Q: The starting design is an 89-residue minibinder against hydroxyisourate hydrolase from Dothideomycetes.

Starting design: SPDDLEVKEAKEALYSFIRKMQRNGVKVKIKMREIGGAILVIDVEAEGSGETLEITSGVPIENKKMLALTFDIIKLLLKIFFRKYLANQ

Target: MSTTSASARIKALSNHLSVPPQHSTSTPSMSTEKKPPITCHVLDTTLGRPGPNIPVTLTLHPATAANAESPTKFSGLTNTDGRVVSWTPSSPFSSASLEEVFKQEGDQKYTLSFDTEAYFGERGVKTFFPEVEVKFLVRQEAKGEHYHVPVLLGPFGYTTYRGS

The two are predicted to dock like this:
Amino acid sequence: MSTTSASARIKALSNHLSVPPQHSTSTPSMSTEKKPPITCHVLDTTLGRPGPNIPVTLTLHPATAANAESPTKFSGLTNTDGRVVSWTPSSPFSSASLEEVFKQEGDQKYTLSFDTEAYFGERGVKTFFPEVEVKFLVRQEAKGEHYHVPVLLGPFGYTTYRGS
Amino acid sequence: SPDDLEVKEAKEALYSFIRKMQRNGVKVKIKMREIGGAILVIDVEAEGSGETLEITSGVPIENKKMLALTFDIIKLLLKIFFRKYLANQ
Repeated sequence: MSTTSASARIKALSNHLSVPPQHSTSTPSMSTEKKPPITCHVLDTTLGRPGPNIPVTLTLHPATAANAESPTKFSGLTNTDGRVVSWTPSSPFSSASLEEVFKQEGDQKYTLSFDTEAYFGERGVKTFFPEVEVKFLVRQEAKGEHYHVPVLLGPFGYTTYRGS
Repeated sequence: SPDDLEVKEAKEALYSFIRKMQRNGVKVKIKMREIGGAILVIDVEAEGSGETLEITSGVPIENKKMLALTFDIIKLLLKIFFRKYLANQ
């Protein structure tokens, strides 16, 4: 168990933030795998390290409130590097892959939901946030981009960011 | 209180770094808002040399240690951006 100061934790986070996001960190089957258009990366601010085994839900919201359709959902789990690099459909009425859904025409609204209570609860740490949600837009003209969503996560605070 | 001092020092360090970035030609905006009187949301935007950085943080207003850490984390992200900006000048 680490007994690091706040300054030491900031330094550790800086080291992890200096490593570029890896789209192919699980590349043993490169010839047959496609990288998802949306990935995320969690760093645990209390440890200064990646946050593994965090359940994450990715939700595509309907284009209008007038649609009768339910949101399309995907499940993911952060790996030992704190990254979700693959998604499993989890909606009761759809088995479409994220790649199929992402290619649909029009602007799309997504939400990533991180199960912070499950993660910190495994260490016996109480949280203020039972989950943390990050909502973002994918514009039609920007669907050629990969969307990587980093989150710096603590039991009582979070930070997310995006560069371009 | 010691916790209030820690928050004040972290906030001052963040704003001092923002002013340093601005003096060097980086556009930096910071906004703070409260949700329900309980959560402080801090939004920061930086732009320079065609690059952008957007940061959003959430923290309970009354958790002074986490608030101070949050200011330090924002400053860290801005420092990484600024180093890239300077390297590209």

How does it sit?

A: The binder's third strand pairs with the target's C-terminal stretch, Y158 to S164, through backbone hydrogen bonds. Its second helix rests against target helix residues I10, L13, S14 and L17, and also reaches the target's strands. All structures and binding effects here come from a structure prediction model, not from experiments.

Q: What does I to Q at position 55 of the binder do?

A: Predicted binding is greatly reduced, so the starting design remains the incumbent, the best so far. Binder I55, in the pairing strand, lies against target Y161, whereas the mutant cannot be placed reliably. A polar amide may be costly in a hydrophobic spot, but there are no dependable new contacts to confirm that.

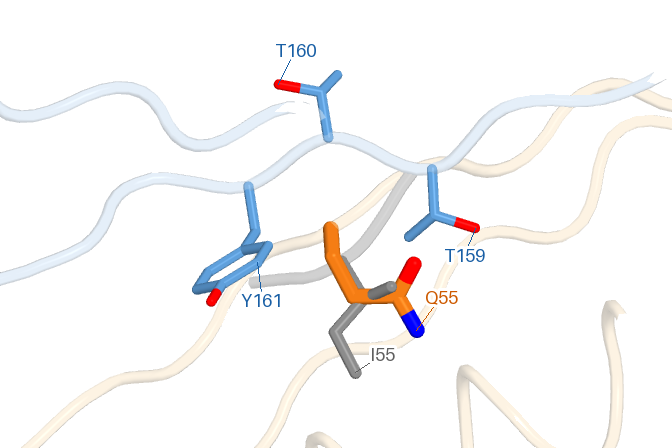
I to Q at position 55 beside target T159, T160 and Y161, with the old side chain gray, the new one orange and target residues blue. Each close-up shows one of several predicted models, with close polar atoms joined by dashes; only those that persist from model to model count as bonds in the text.

Q: And G to V at position 58?

A: This mutant is predicted to bind far better and becomes the incumbent. Glycine offers only a backbone hydrogen bond to target Y158. Valine keeps it and adds packing against target F129 and Y158. Its branched side chain probably helps both by covering aromatic surface and by favoring a strand conformation. Elsewhere, binder L77 gains contact with target L17, and binder I80 with target S14.

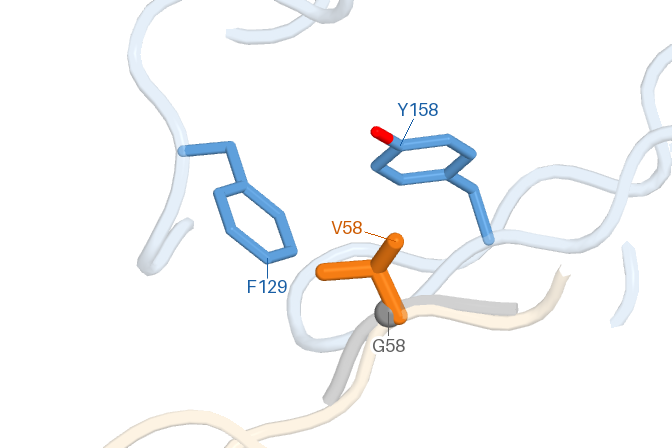
G to V at position 58, with target F129 and Y158.

Q: With V58 in place, what about P to A at position 60?

A: Predicted binding is improved, and the incumbent now carries V58 and A60. Like proline, alanine rests on target F128 and F156, but it also forms a backbone hydrogen bond with F156. Proline lacks a backbone NH, so restoring one plausibly extends the strand pairing. Binder V59 also picks up target G157 and binder I73 picks up target L13, while binder I80 loses target S14.

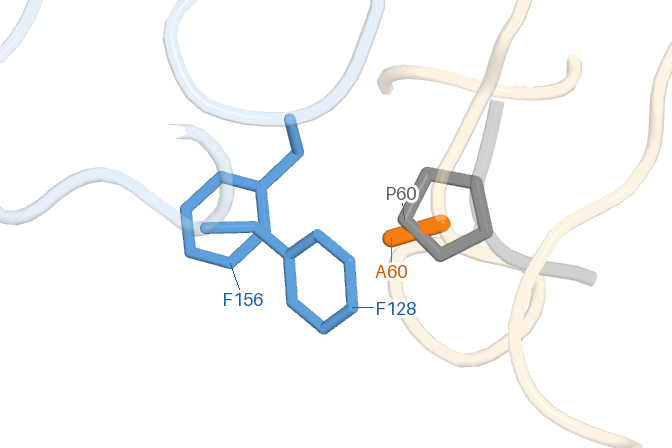
P to A at position 60, with target F128 and F156.

Q: How does E to M at position 54 fare?

A: The mutation is predicted to be neutral and is not kept. Both residues bond to target R162 backbone to backbone, which asks little of the side chain.

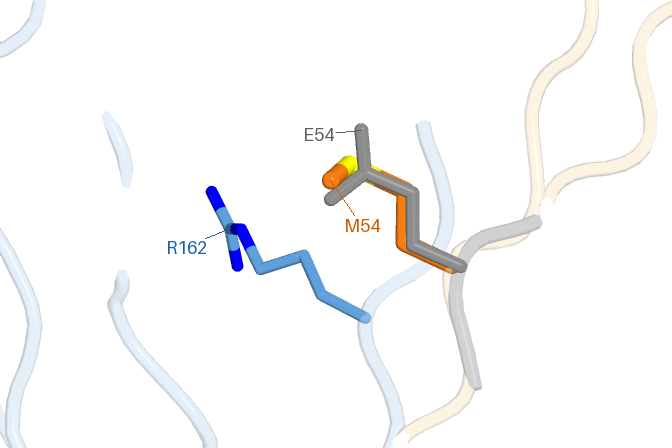
E to M at position 54, with target R162.

Q: What about I to Y at position 55?

A: By the model, this mutant is far less likely to bind, and the incumbent stays. In the incumbent, I55 only grazes target T159, T160 and Y161, yet with tyrosine no trustworthy binding arrangement emerges. Such light contacts do not explain the loss. Since glutamine also fares badly, the site may need a compact hydrophobic residue to support the strand.

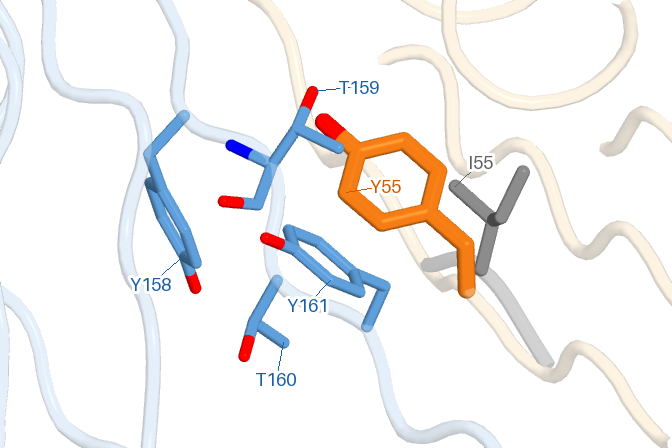
I to Y at position 55, laid onto the earlier design's pose, with target Y158, T159, T160 and Y161.

Q: And T to S at position 56?

A: Predicted binding is essentially unchanged, so threonine stays. Serine preserves the backbone hydrogen bond to target T160, suggesting that threonine's methyl group adds little.

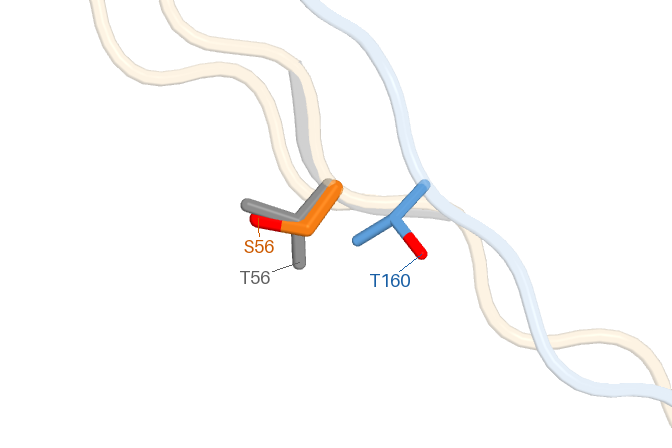
T to S at position 56, with target T160.

Q: In the binder's second helix, what does L to Y at position 69 do?

A: It is predicted to be neutral, and the incumbent holds. Leucine touches target I10. Tyrosine also reaches target A6, R9 and T45, and hydrogen bonds to the T45 backbone. Binder L76 gains target I10, while binder I73 loses target L13. The contacts alone do not explain why this wider footprint brings no benefit.

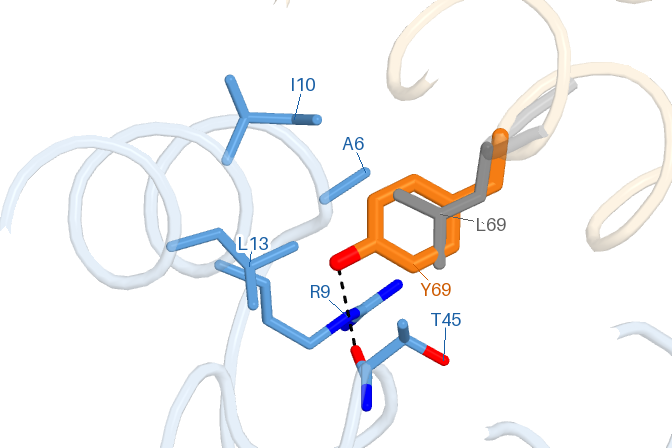
L to Y at position 69, with target A6, R9, I10, L13 and T45.

Q: What follows from T to S at position 52?

A: Predicted binding is about the same, so the mutation is set aside. Serine keeps the backbone pairing and a side-chain hydrogen bond with target S164, although another bond involving the backbone disappears. Either small hydroxyl residue seems adequate at this end of the strand.

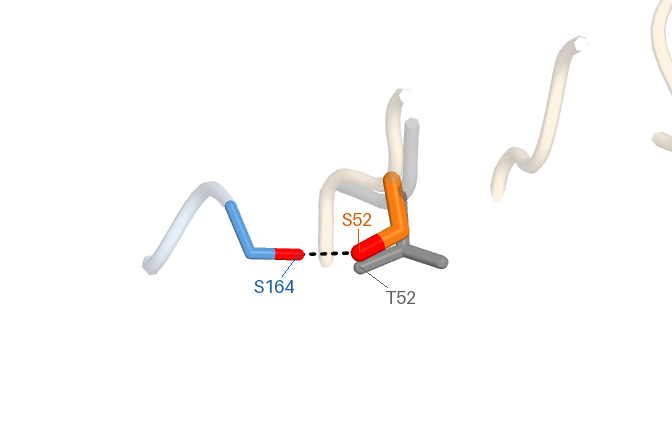
T to S at position 52, with target S164.

Q: And T to I at position 56?

A: The model finds it neutral, leaving the incumbent in place. The backbone bond to target T160 persists. Together with the serine mutant, this suggests that neither the hydroxyl nor the branching is essential.

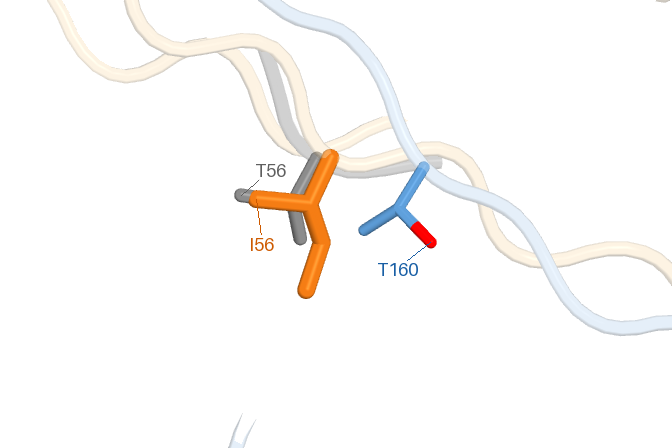
T to I at position 56, with target T160.

Q: How about L to M at position 53?

A: This mutant is about as likely to bind, by the model, and is not adopted. Methionine lies against target Y161 as leucine does, consistent with one hydrophobic chain standing in for another. Binder I80 regains target S14 without evident benefit.

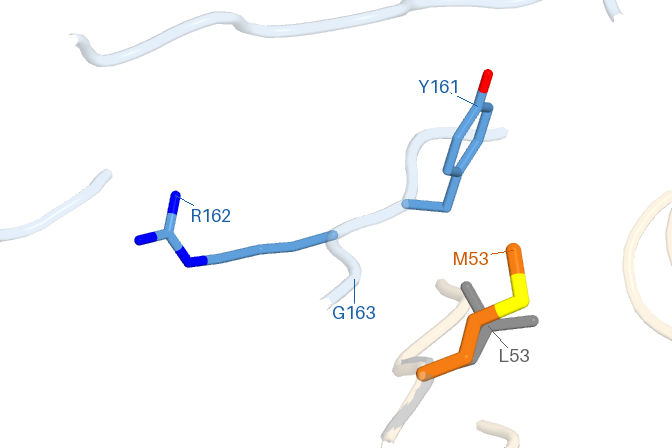
L to M at position 53, with target Y161, R162 and G163.

Q: What does L to E at position 69 do?

A: Predicted binding is effectively unchanged, and leucine remains. Glutamate trades packing on target I10 for a salt bridge with target R9. Binder I73 loses target L13, and binder L77 loses target L152. Gains and losses may cancel, or, given the tyrosine result, this position may simply matter little.

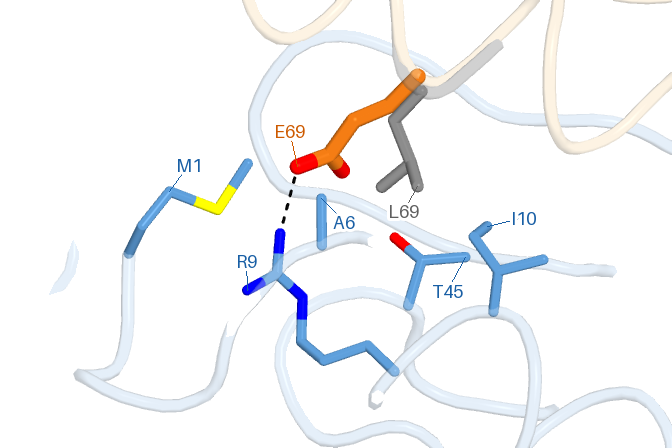
L to E at position 69, with target A6, R9, I10 and T45.

Q: And L to K at position 53?

A: The prediction is neutral, so the incumbent stands. Lysine gives up leucine's contact with target Y161 and only brushes target R162 and G163. Binder I55 now settles against Y161, which may compensate.

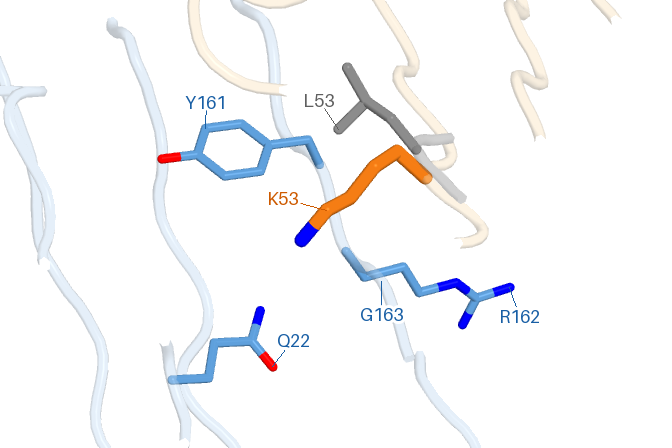
L to K at position 53, with target Q22, Y161, R162 and G163.

Q: What about E to Y at position 54?

A: It is predicted to bind about equally well and is not carried forward. The backbone bond to target R162 remains, and the aromatic ring finds no new packing on the target.

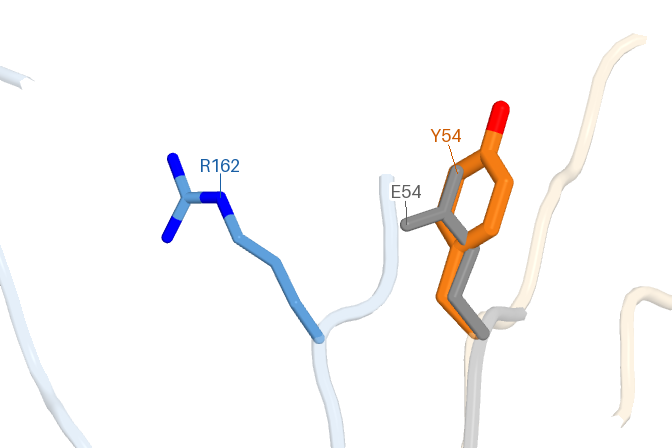
E to Y at position 54, with target R162.

Q: And E to R at position 54?

A: Reversing the charge leaves predicted binding about the same, so glutamate stays. The backbone bond to target R162 again survives, which argues against an important attraction between the glutamate and that arginine. As with the other mutations here, binder I73 loses target L13 at no apparent cost.

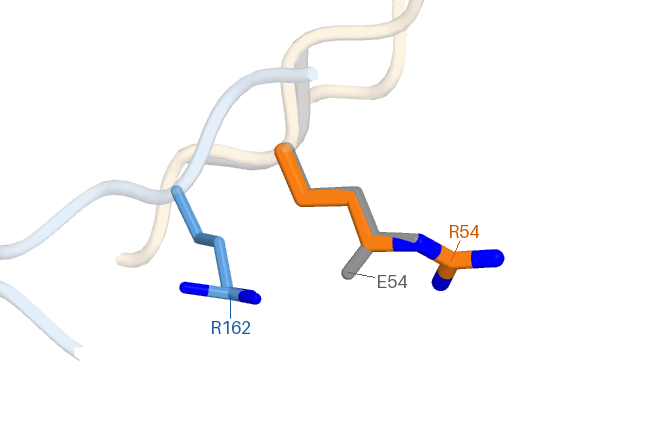
E to R at position 54, with target R162.

Q: How does V to L at position 59 fare?

A: It is predicted to be neutral, and valine is retained. Valine sits against target G157, whereas leucine only skims target F129, F156 and G157. Binder I73 and L77 lose target L13 and L152, respectively. The longer side chain appears tolerated without fitting more closely.

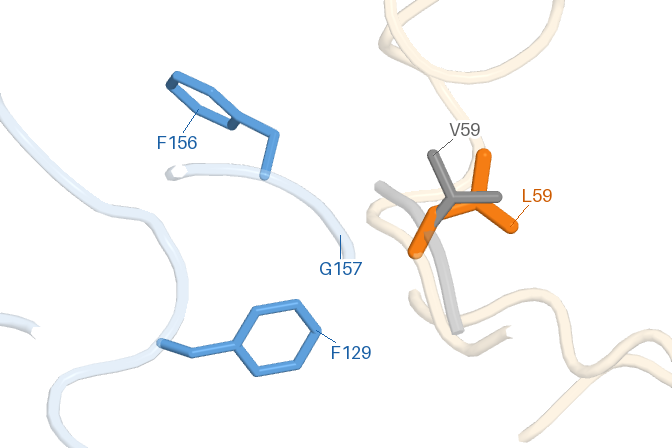
V to L at position 59, with target F129, F156 and G157.

Q: Which design comes out best overall?

A: The one combining G to V at position 58 with P to A at position 60. It is predicted to bind far better than the start, with a confidently modelled interface.

Final design: SPDDLEVKEAKEALYSFIRKMQRNGVKVKIKMREIGGAILVIDVEAEGSGETLEITSVVAIENKKMLALTFDIIKLLLKIFFRKYLANQ

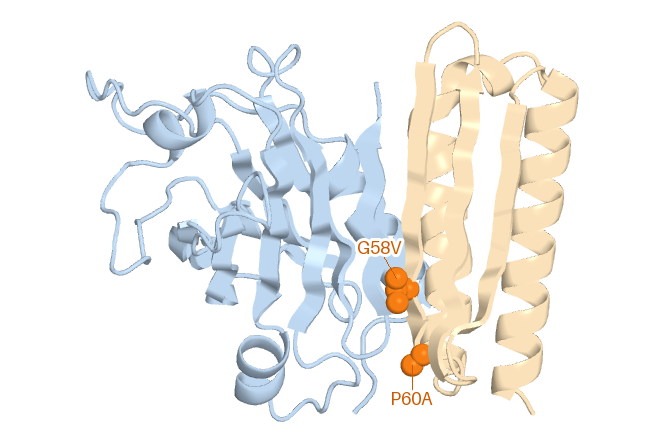
The whole final complex, with the target pale blue, the binder pale orange and side chains that differ from the start as orange spheres.

Q: What does this target want from a binder?

A: The predictions favor a strand whose backbone, at binder positions 52, 54, 56, 58 and 60, pairs with the target from S164 back to F156. They favor valine over glycine at 58, covering target F129 and Y158, and alanine over proline at 60, freeing the backbone to bond with target F156. Isoleucine is best kept at 55, where polar glutamine and bulky tyrosine are both predicted to be strongly deleterious.

Binder positions 52, 53, 54, 56, 59 and 69 tolerate the replacements tried, and added contacts there bring no predicted gain. In the helix, binder M66, I73, L76, L77, I80 and F81 supply hydrophobic packing in the model, though no mutant tests what those positions require.